Student: The target is human UPF0696 protein C11orf68: EDGFTAEHLAAEAMAADMDPWLVFDARTTPATELDAWLAKYPPSQVTRYGDPGSPNSEPVGWIAVYGQGYSPNSGDVQGLQAAWEALQTSGRPITPGTLRQLAITHHVLSGKWLMHLAPGFKLDHAWAGIARAVVEGQLQVAKVSPRAKEGGRQVICVYTDDFTDRLGVLEADSAIRAAGIKCLLTYKPDVYTYLGIYRANRWHLCPTLYESRFQLGGSARGSRVLDRANNVELT

The starting minibinder is: TEDEVRKLFEKLIKLFERAMKRVEELLKKAEEAAKNGDTETAEKYLEEAKYLALKARLIIYILKELAEETGNEEFKRMAEEAKRIIEEAMKRLKEVEEKVKEARS

Modelled complex:
């Protein structure tokens, strides 16, 4: 049925997660090699399935940059998922506070800023700026989707360590803006991802926690950030 | 819509099977690297295996939802078998994680 659009998108995302990634890993690769790597693999030209004329001959699921300080720690995701299953059968109310507490209890605290851009110069320029910020240490980890055959919008994900640390999340937003990025950003904690909670869910939870809009001539942060759960401006 | 749901379910099962095959390959590589004293490489493979296993678990949530919405008992049995497979993989993942920690000391 056409009512399964979210499930089809989830399947496509999961397939991308499992295909090979193109990775610049600053932990093992000198920073001086970054510009050549960016020139070789612009996200507007790296194709999802290795089309003729693209720089990749094999499928690519994601293009990623890992910073020098990147230390992956997914937390207790198995315990999180078990607690979530038990909670659903308990009769207790499920609220954004419930998800926050589960994430804290199980140390599944990472999250990401997302931006969506059409293929072309703006996307490649934005990605290059983000990649440099990661290698220079202002950001930890980022990834960008490759070009789909249909030429739809691509996504850049910029990860942060702890969605409950508002200052850290806002600092990442500021680093993104310092790279010259002016588009809308949305922030999603990974806890929602690990529990399979999509925007249309039976608990009416909103997986988008924050929204950032560029603000001309403003603060040092360069943006106005809204808490989507409480409709409260943070900046 | 029944034919469309079956096609989606079959696509998800194939993704799950692919993910689990890759998890097993990564765990073998992590064990081999740890045996050779290369704990940094072992940890890299282990982290990738963890990530894919967690993604495979998300597939199970979707399979369960589809089985419940359709009332299809075949789909329900397949979703439960997938859950059993991922639970076994998570146990093996913990075993490999302990081996990697021991190799560091």
């Amino acid at each position: 049925e056409d009512g399964f659009t979210a499930e089809h998108l989830a399947a496509e995302a999961m397939a991308a997660d499992m295909d090979p990634w193109l990775v610049f890993d600053a932990r093992t690769t000198p920073a001086t090699e970054l510009d050549a790597w960016l020139a070789k693999y612009p996200p507007s030209q790296v194709t999802r399935y290795g089309d003729p004329g693209s720089p990749n001959s094999e499928p690519v699921g994601w293009i990623a940059v890992y910073g020098q300080g990147y230390s992956p720690n997914s937390g207790d995701v198995q315990g999180l998922q078990a607690a979530w299953e038990a909670l659903q059968t308990s009769g207790r109310p499920i609220t954004p506070g419930t998800l926050r507490q589960l994430a804290i209890t199980h140390h599944v605290l990472s999250g990401k800023w997302l931006m969506h851009l059409a293929p072309g110069f703006k996307l490649d320029h934005a990605w290059a700026g983000i990649a440099r910020a990661v290698v220079e240490g202002q950001l930890q980890v980022a990834k960008v989707s490759p070009r789909a055959k249909e030429g739809g919008r691509q996504v850049i994900c910029v990860y942060t360590d702890d969605f409950t640390d508002r200052l850290g999340v806002l600092e990442a937003d500021s680093a993104i803006r310092a790279a010259g990025i002016k588009c809308l950003l949305t922030y999603k904690p990974d806890v929602y991802t690990y529990l399979g909670i999509y925007r249309a869910n039976r608990w009416h939870l909103c997986p988008t926690l924050y929204e950032s809009r560029f603000q001309l001539g403003g603060s040092a942060r360069g943006s106005r950030v809204l808490d989507r759960a409480n409709n409260v401006e943070l900046t | 819509t029944e034919d469309e749901v079956r096609k989606l379910f079959e696509k998800l099962i194939k993704l799950f099977e692919r993910a689990m095959k890759r998890v097993e390959e990564l765990l073998k590589k992590a064990e081999e690297a740890a045996k050779n004293g290369d704990t940094e490489t072992a940890e890299k493979y282990l982290e990738e295996a963890k990530y894919l296993a967690l993604k495979a678990r998300l597939i199970i949530y979707i399979l369960k939802e589809l089985a419940e919405e359709t009332g299809n008992e075949e789909f329900k049995r397949m979703a439960e078998e997938a859950k059993r497979i991922i639970e076994e993989a998570m146990k093996r993942l913990k075993e490999v994680e302990e081996k990697v920690k021991e190799a560091r000391s």

Every structure and binding outcome here is a computational prediction, not a measurement.

What does Lys11Tyr + Met90Glu do to the binder?

Tutor: It is expected to make little difference, so the start remains the working design. Tyrosine rests against target Ala11 just as lysine does, while glutamate only grazes target Gln78, which Met90 packs against.

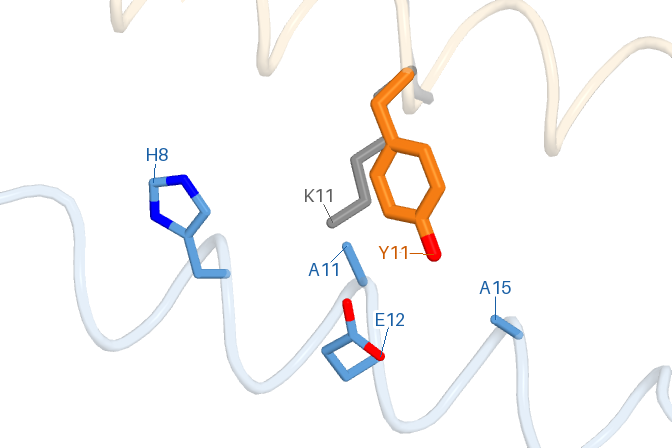
Lys11Tyr with target His8, Ala11, Glu12 and Ala15; the old side chain is gray, the new one orange and the target's residues blue. Only one of the repeated predictions is pictured each time, with dashes for its possible hydrogen bonds; some don't hold up in repeat predictions, and the text doesn't count them.

Student: And Met90Arg alone?

Tutor: That is expected to help slightly, and it joins the working design. Arginine, on the third helix, touches target Gln78 less than methionine does, so the contacts don't explain the gain.

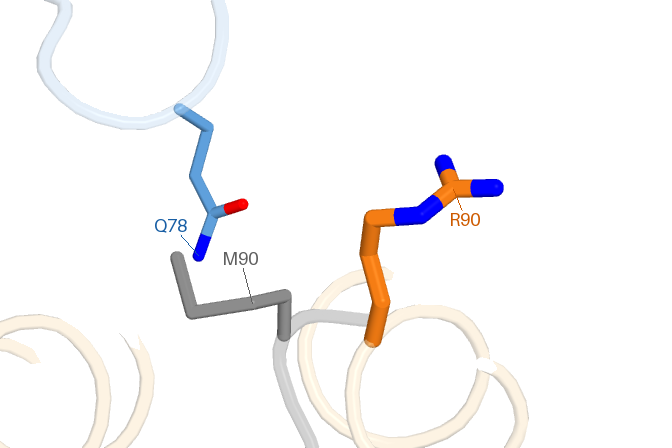
Met90Arg with target Gln78.

Student: What about Ala19Met + Arg90Glu?

Tutor: The pair is expected to help, and both carry forward. On the first helix, Ala19 hardly reaches target Met18, whereas methionine lies against target Met14 and Met18. Glu90 has no lasting contact. Better coverage of this hydrophobic patch may be the reason, though neither mutation is isolated.

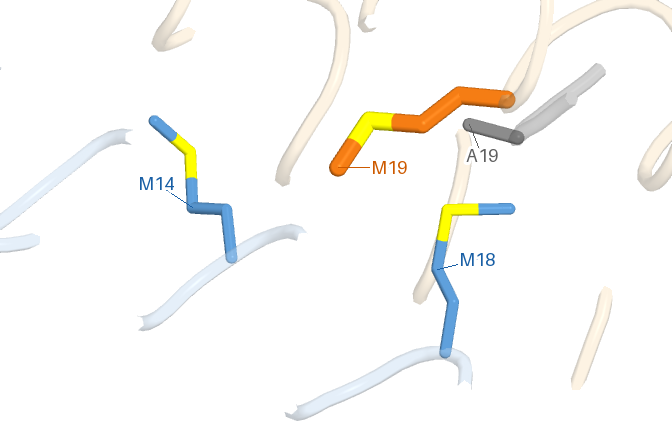
Ala19Met with target Met14 and Met18.

Student: How does Met19Ala + Tyr51Met fare?

Tutor: It is expected to hurt, so we keep the working design. On the second helix, Tyr51 only brushes target Asp17 and Tyr194, while methionine settles against target Ser74, Val77 and Tyr194. But Ala19 gives up most of the packing on the target's methionines, which may outweigh that gain.

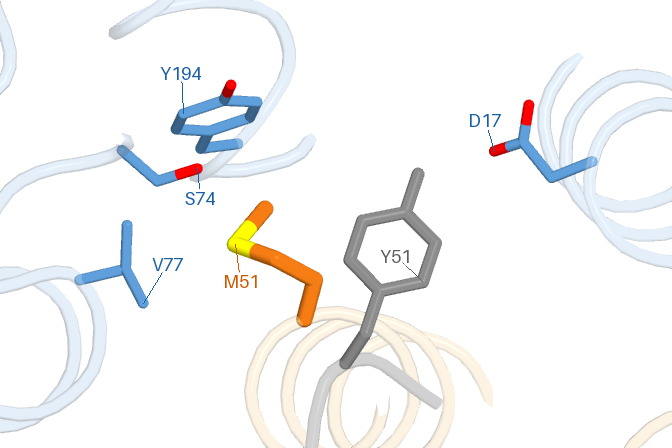
Tyr51Met with target Asp17, Ser74, Val77 and Tyr194.

Student: And Met19Ala + Tyr61Trp?

Tutor: This is also expected to hurt and is dropped. Binder Tyr61 fits against target Gln81, Trp84, Glu85 and Leu195, hydrogen bonding to Glu85 and the Gln81 backbone. Tryptophan, bulkier and without a hydroxyl, merely skims target Gln88, Arg202 and Trp203. Binder position 19 loses packing too, so either mutation could contribute.

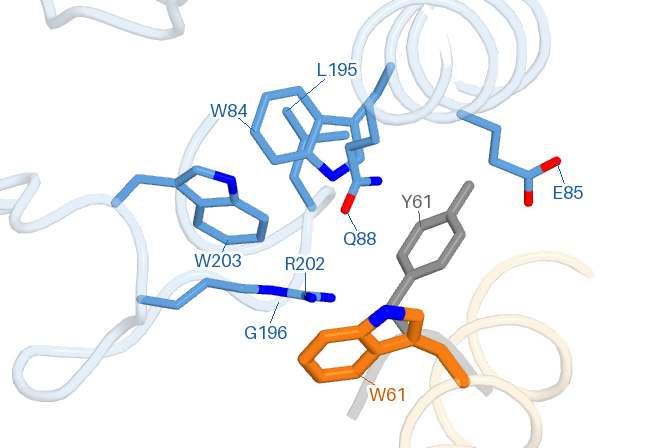
Tyr61Trp with target Trp84, Glu85, Gln88, Leu195, Arg202 and Trp203.

Student: What happens with Val5Met + Arg18Tyr + Leu54His + Lys55Arg?

Tutor: That design is expected to hurt badly and is set aside. Its placement on the target is too uncertain to describe new contacts. In the working design, Val5 meets target Phe4, Leu54 meets target Val77 and Gln78, and Arg18 and Lys55 form salt bridges with target Asp19 and Asp17, respectively. Removing a positive charge or putting polar histidine at a hydrophobic contact could be costly, but no single mutation can be blamed.

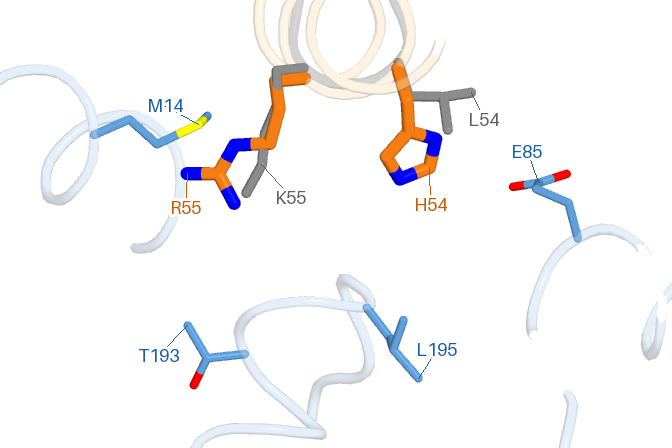
Leu54His + Lys55Arg with target Met14, Glu85, Thr193 and Leu195, the old binder overlaid on the new pose.

Student: What about Met19Ala + Tyr61Arg?

Tutor: It is expected to hurt, leaving the working design unchanged. Arginine makes a hydrogen bond to the backbone of target Leu195 but reproduces none of tyrosine's packing. Ala19 again barely reaches target Met18, so the cost may be shared.

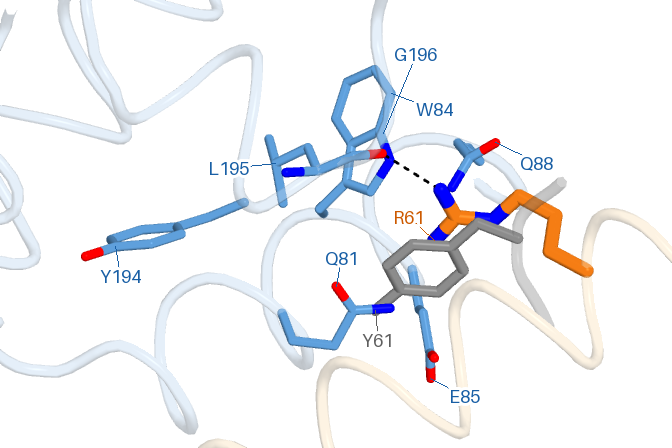
Tyr61Arg with target Gln81, Trp84, Glu85 and Leu195.

Student: And Met19Ala + Ile62Phe?

Tutor: These are expected to hurt a great deal, and neither is kept. Binder Ile62 sits against target Glu7 and Tyr198; phenylalanine also reaches target Ala6, Ala10 and Gly196. Meanwhile, Ala19 loses packing and binder Lys11 loses its salt bridge to target Glu12. Perhaps the large ring disturbs how the helices sit: touching more residues need not mean fitting better.

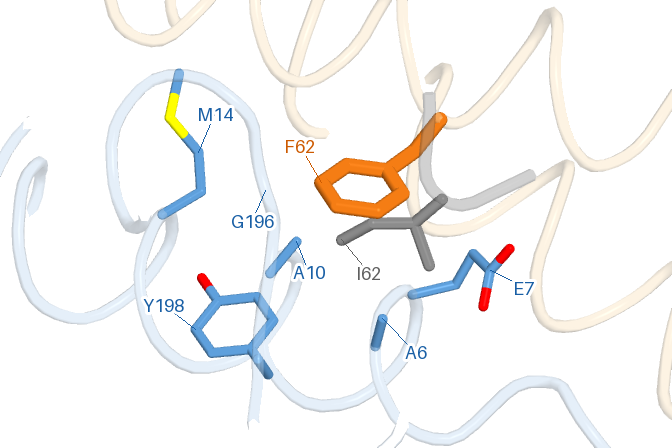
Ile62Phe with target Ala6, Glu7, Ala10, Met14, Gly196 and Tyr198.

Student: How does Lys7Arg + Met19Ala + Leu54Ile + Leu58Ile fare?

Tutor: It is expected to help and becomes the working design. Ile54 keeps leucine's contacts with target Val77, Gln78 and Gln81, Ile58 keeps target Met14, and both add target Tyr194. Binder Ala19 and Leu15 pack against target Met18, while binder position 7 has no steady contact either way.

Isoleucine branches closer to the backbone than leucine, which may suit the surface around Tyr194. The credit belongs to the set, but it shows that a design can improve without Met19.

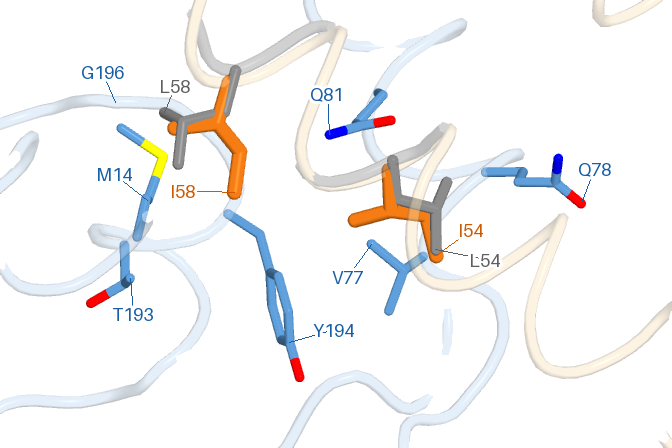
Leu54Ile + Leu58Ile with target Met14, Val77, Gln78, Gln81 and Tyr194.

Student: What does Glu69Gln do?

Tutor: No real change is expected, so Glu69 stays. Glutamate grazes target Phe4, whereas glutamine touches target Ala200 and hydrogen bonds to its backbone. Losses elsewhere, including binder Leu8 against target Phe4 and binder Leu15 against target Ala11, may cancel the gain.

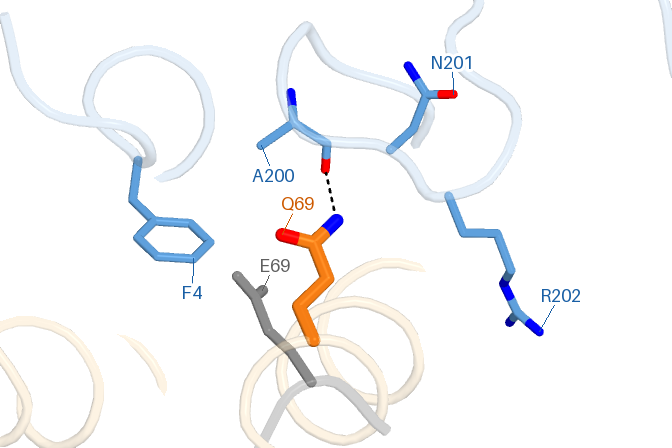
Glu69Gln with target Phe4, Ala200, Asn201 and Arg202.

Student: And Arg7Glu?

Tutor: It is expected to be neutral and is not adopted. Neither side chain holds a contact with the target, which probably explains why reversing the charge matters so little.

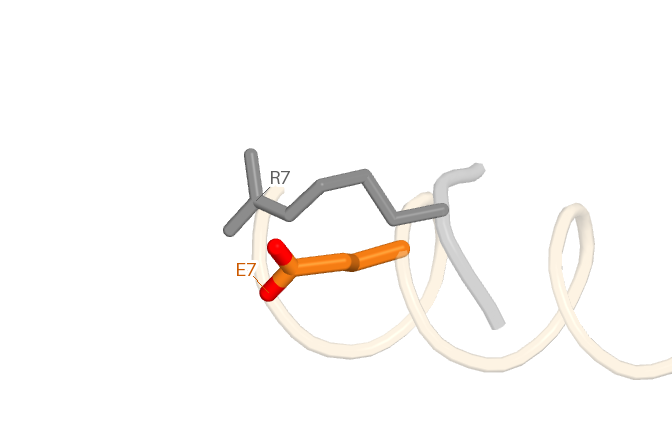
Arg7Glu, with no target residue near enough to draw.

Student: What about Lys64Glu?

Tutor: Predicted binding is about the same, and Lys64 remains. Neither residue steadily engages the target. The binder's neighboring Glu65 trades packing against target Arg202 for a hydrogen bond to its backbone.

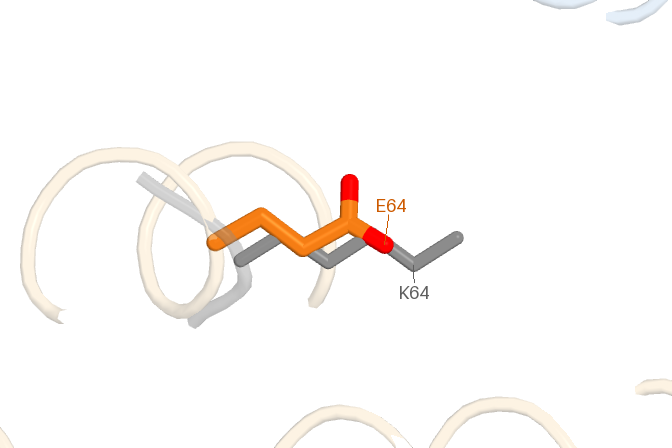
Lys64Glu, with no target residue close enough to show.

Student: And Arg7Lys + Glu47Arg?

Tutor: The pair is expected neither to help nor to hurt, so the working design stands. Both positions lack stable target contacts before and after.

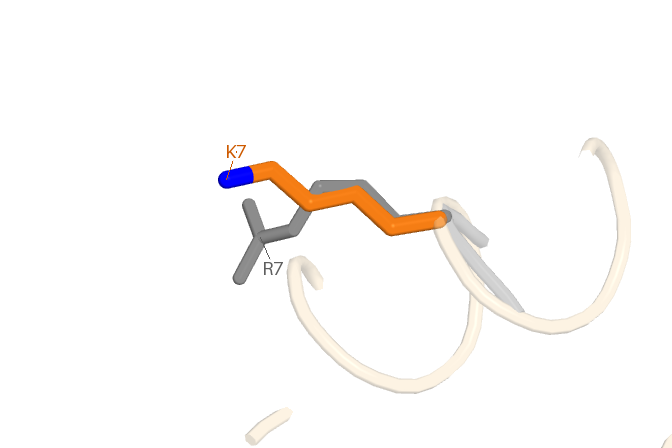
Arg7Lys, with no target residue within drawing range.

Student: How about Arg7Lys + Leu8Ile?

Tutor: That is expected to hurt slightly and is not kept. Lys7 makes no steady contact, and Ile8 meets target Phe4, Glu7 and His8 as leucine does. However, binder Leu15 loses target Met14, and binder Ile62 loses target Glu7. Since position 7 appears tolerant, the altered branching at position 8 is the likelier cause.

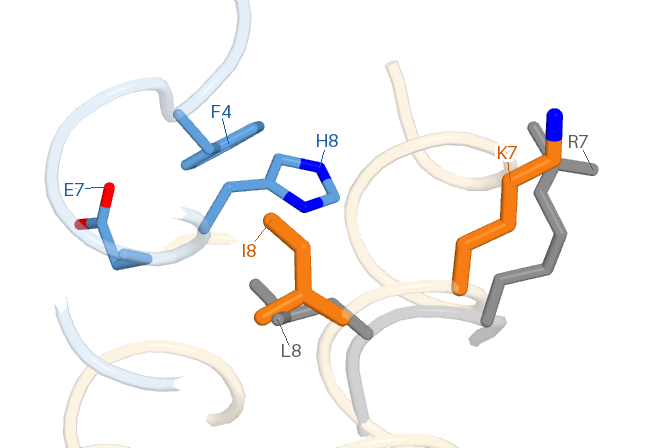
Arg7Lys + Leu8Ile with target Phe4, Glu7 and His8.

Student: Which design is best overall?

Tutor: The one carrying Lys7Arg + Leu54Ile + Leu58Ile + Met90Glu relative to the start. It is predicted to bind far better, with a confidently modelled interface.

Its sequence is: TEDEVRRLFEKLIKLFERAMKRVEELLKKAEEAAKNGDTETAEKYLEEAKYLAIKARIIIYILKELAEETGNEEFKRMAEEAKRIIEEAEKRLKEVEEKVKEARS

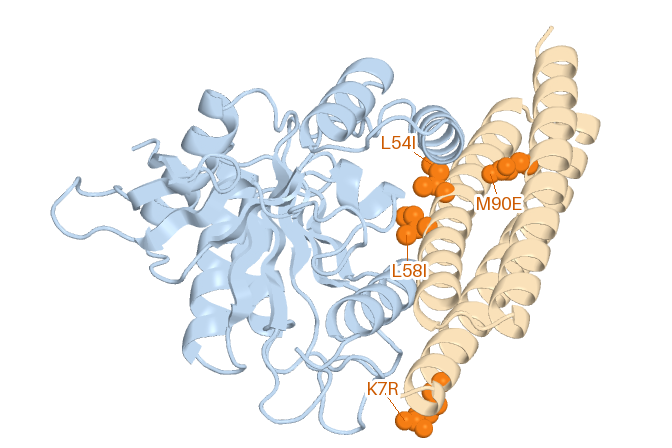
The final complex, with the target pale blue, the binder pale orange and side chains that differ from the start as orange spheres.

Student: So what does this target want from a binder?

Tutor: The predictions favor a hydrophobic face across two helices. On the first, Val5 and Leu8 cover target Phe4, while Leu12, Leu15 and Ala19 cover the stretch from target Ala11 to Met18. On the second, Ile54 and Ile58 meet target Tyr194, Ile58 and Ile59 meet target Met14, and Ile62 meets target Tyr198. Tyr61 supplies both a ring and hydrogen bonds around target Gln81, Trp84 and Glu85.

They also favor complementary charges: binder Lys11, Arg18, Lys55 and Arg57 pair with target Glu12, Asp19, Asp17 and Glu85, respectively, and binder Glu65 with target Arg202.

Charge changes at binder positions 7, 47 and 64 offer little. The predictions disfavor designs with phenylalanine at 62, tryptophan or arginine at 61, methionine at 51, the combined changes at 5, 18, 54 and 55, and, mildly, isoleucine at 8, although each of these appears only alongside other mutations.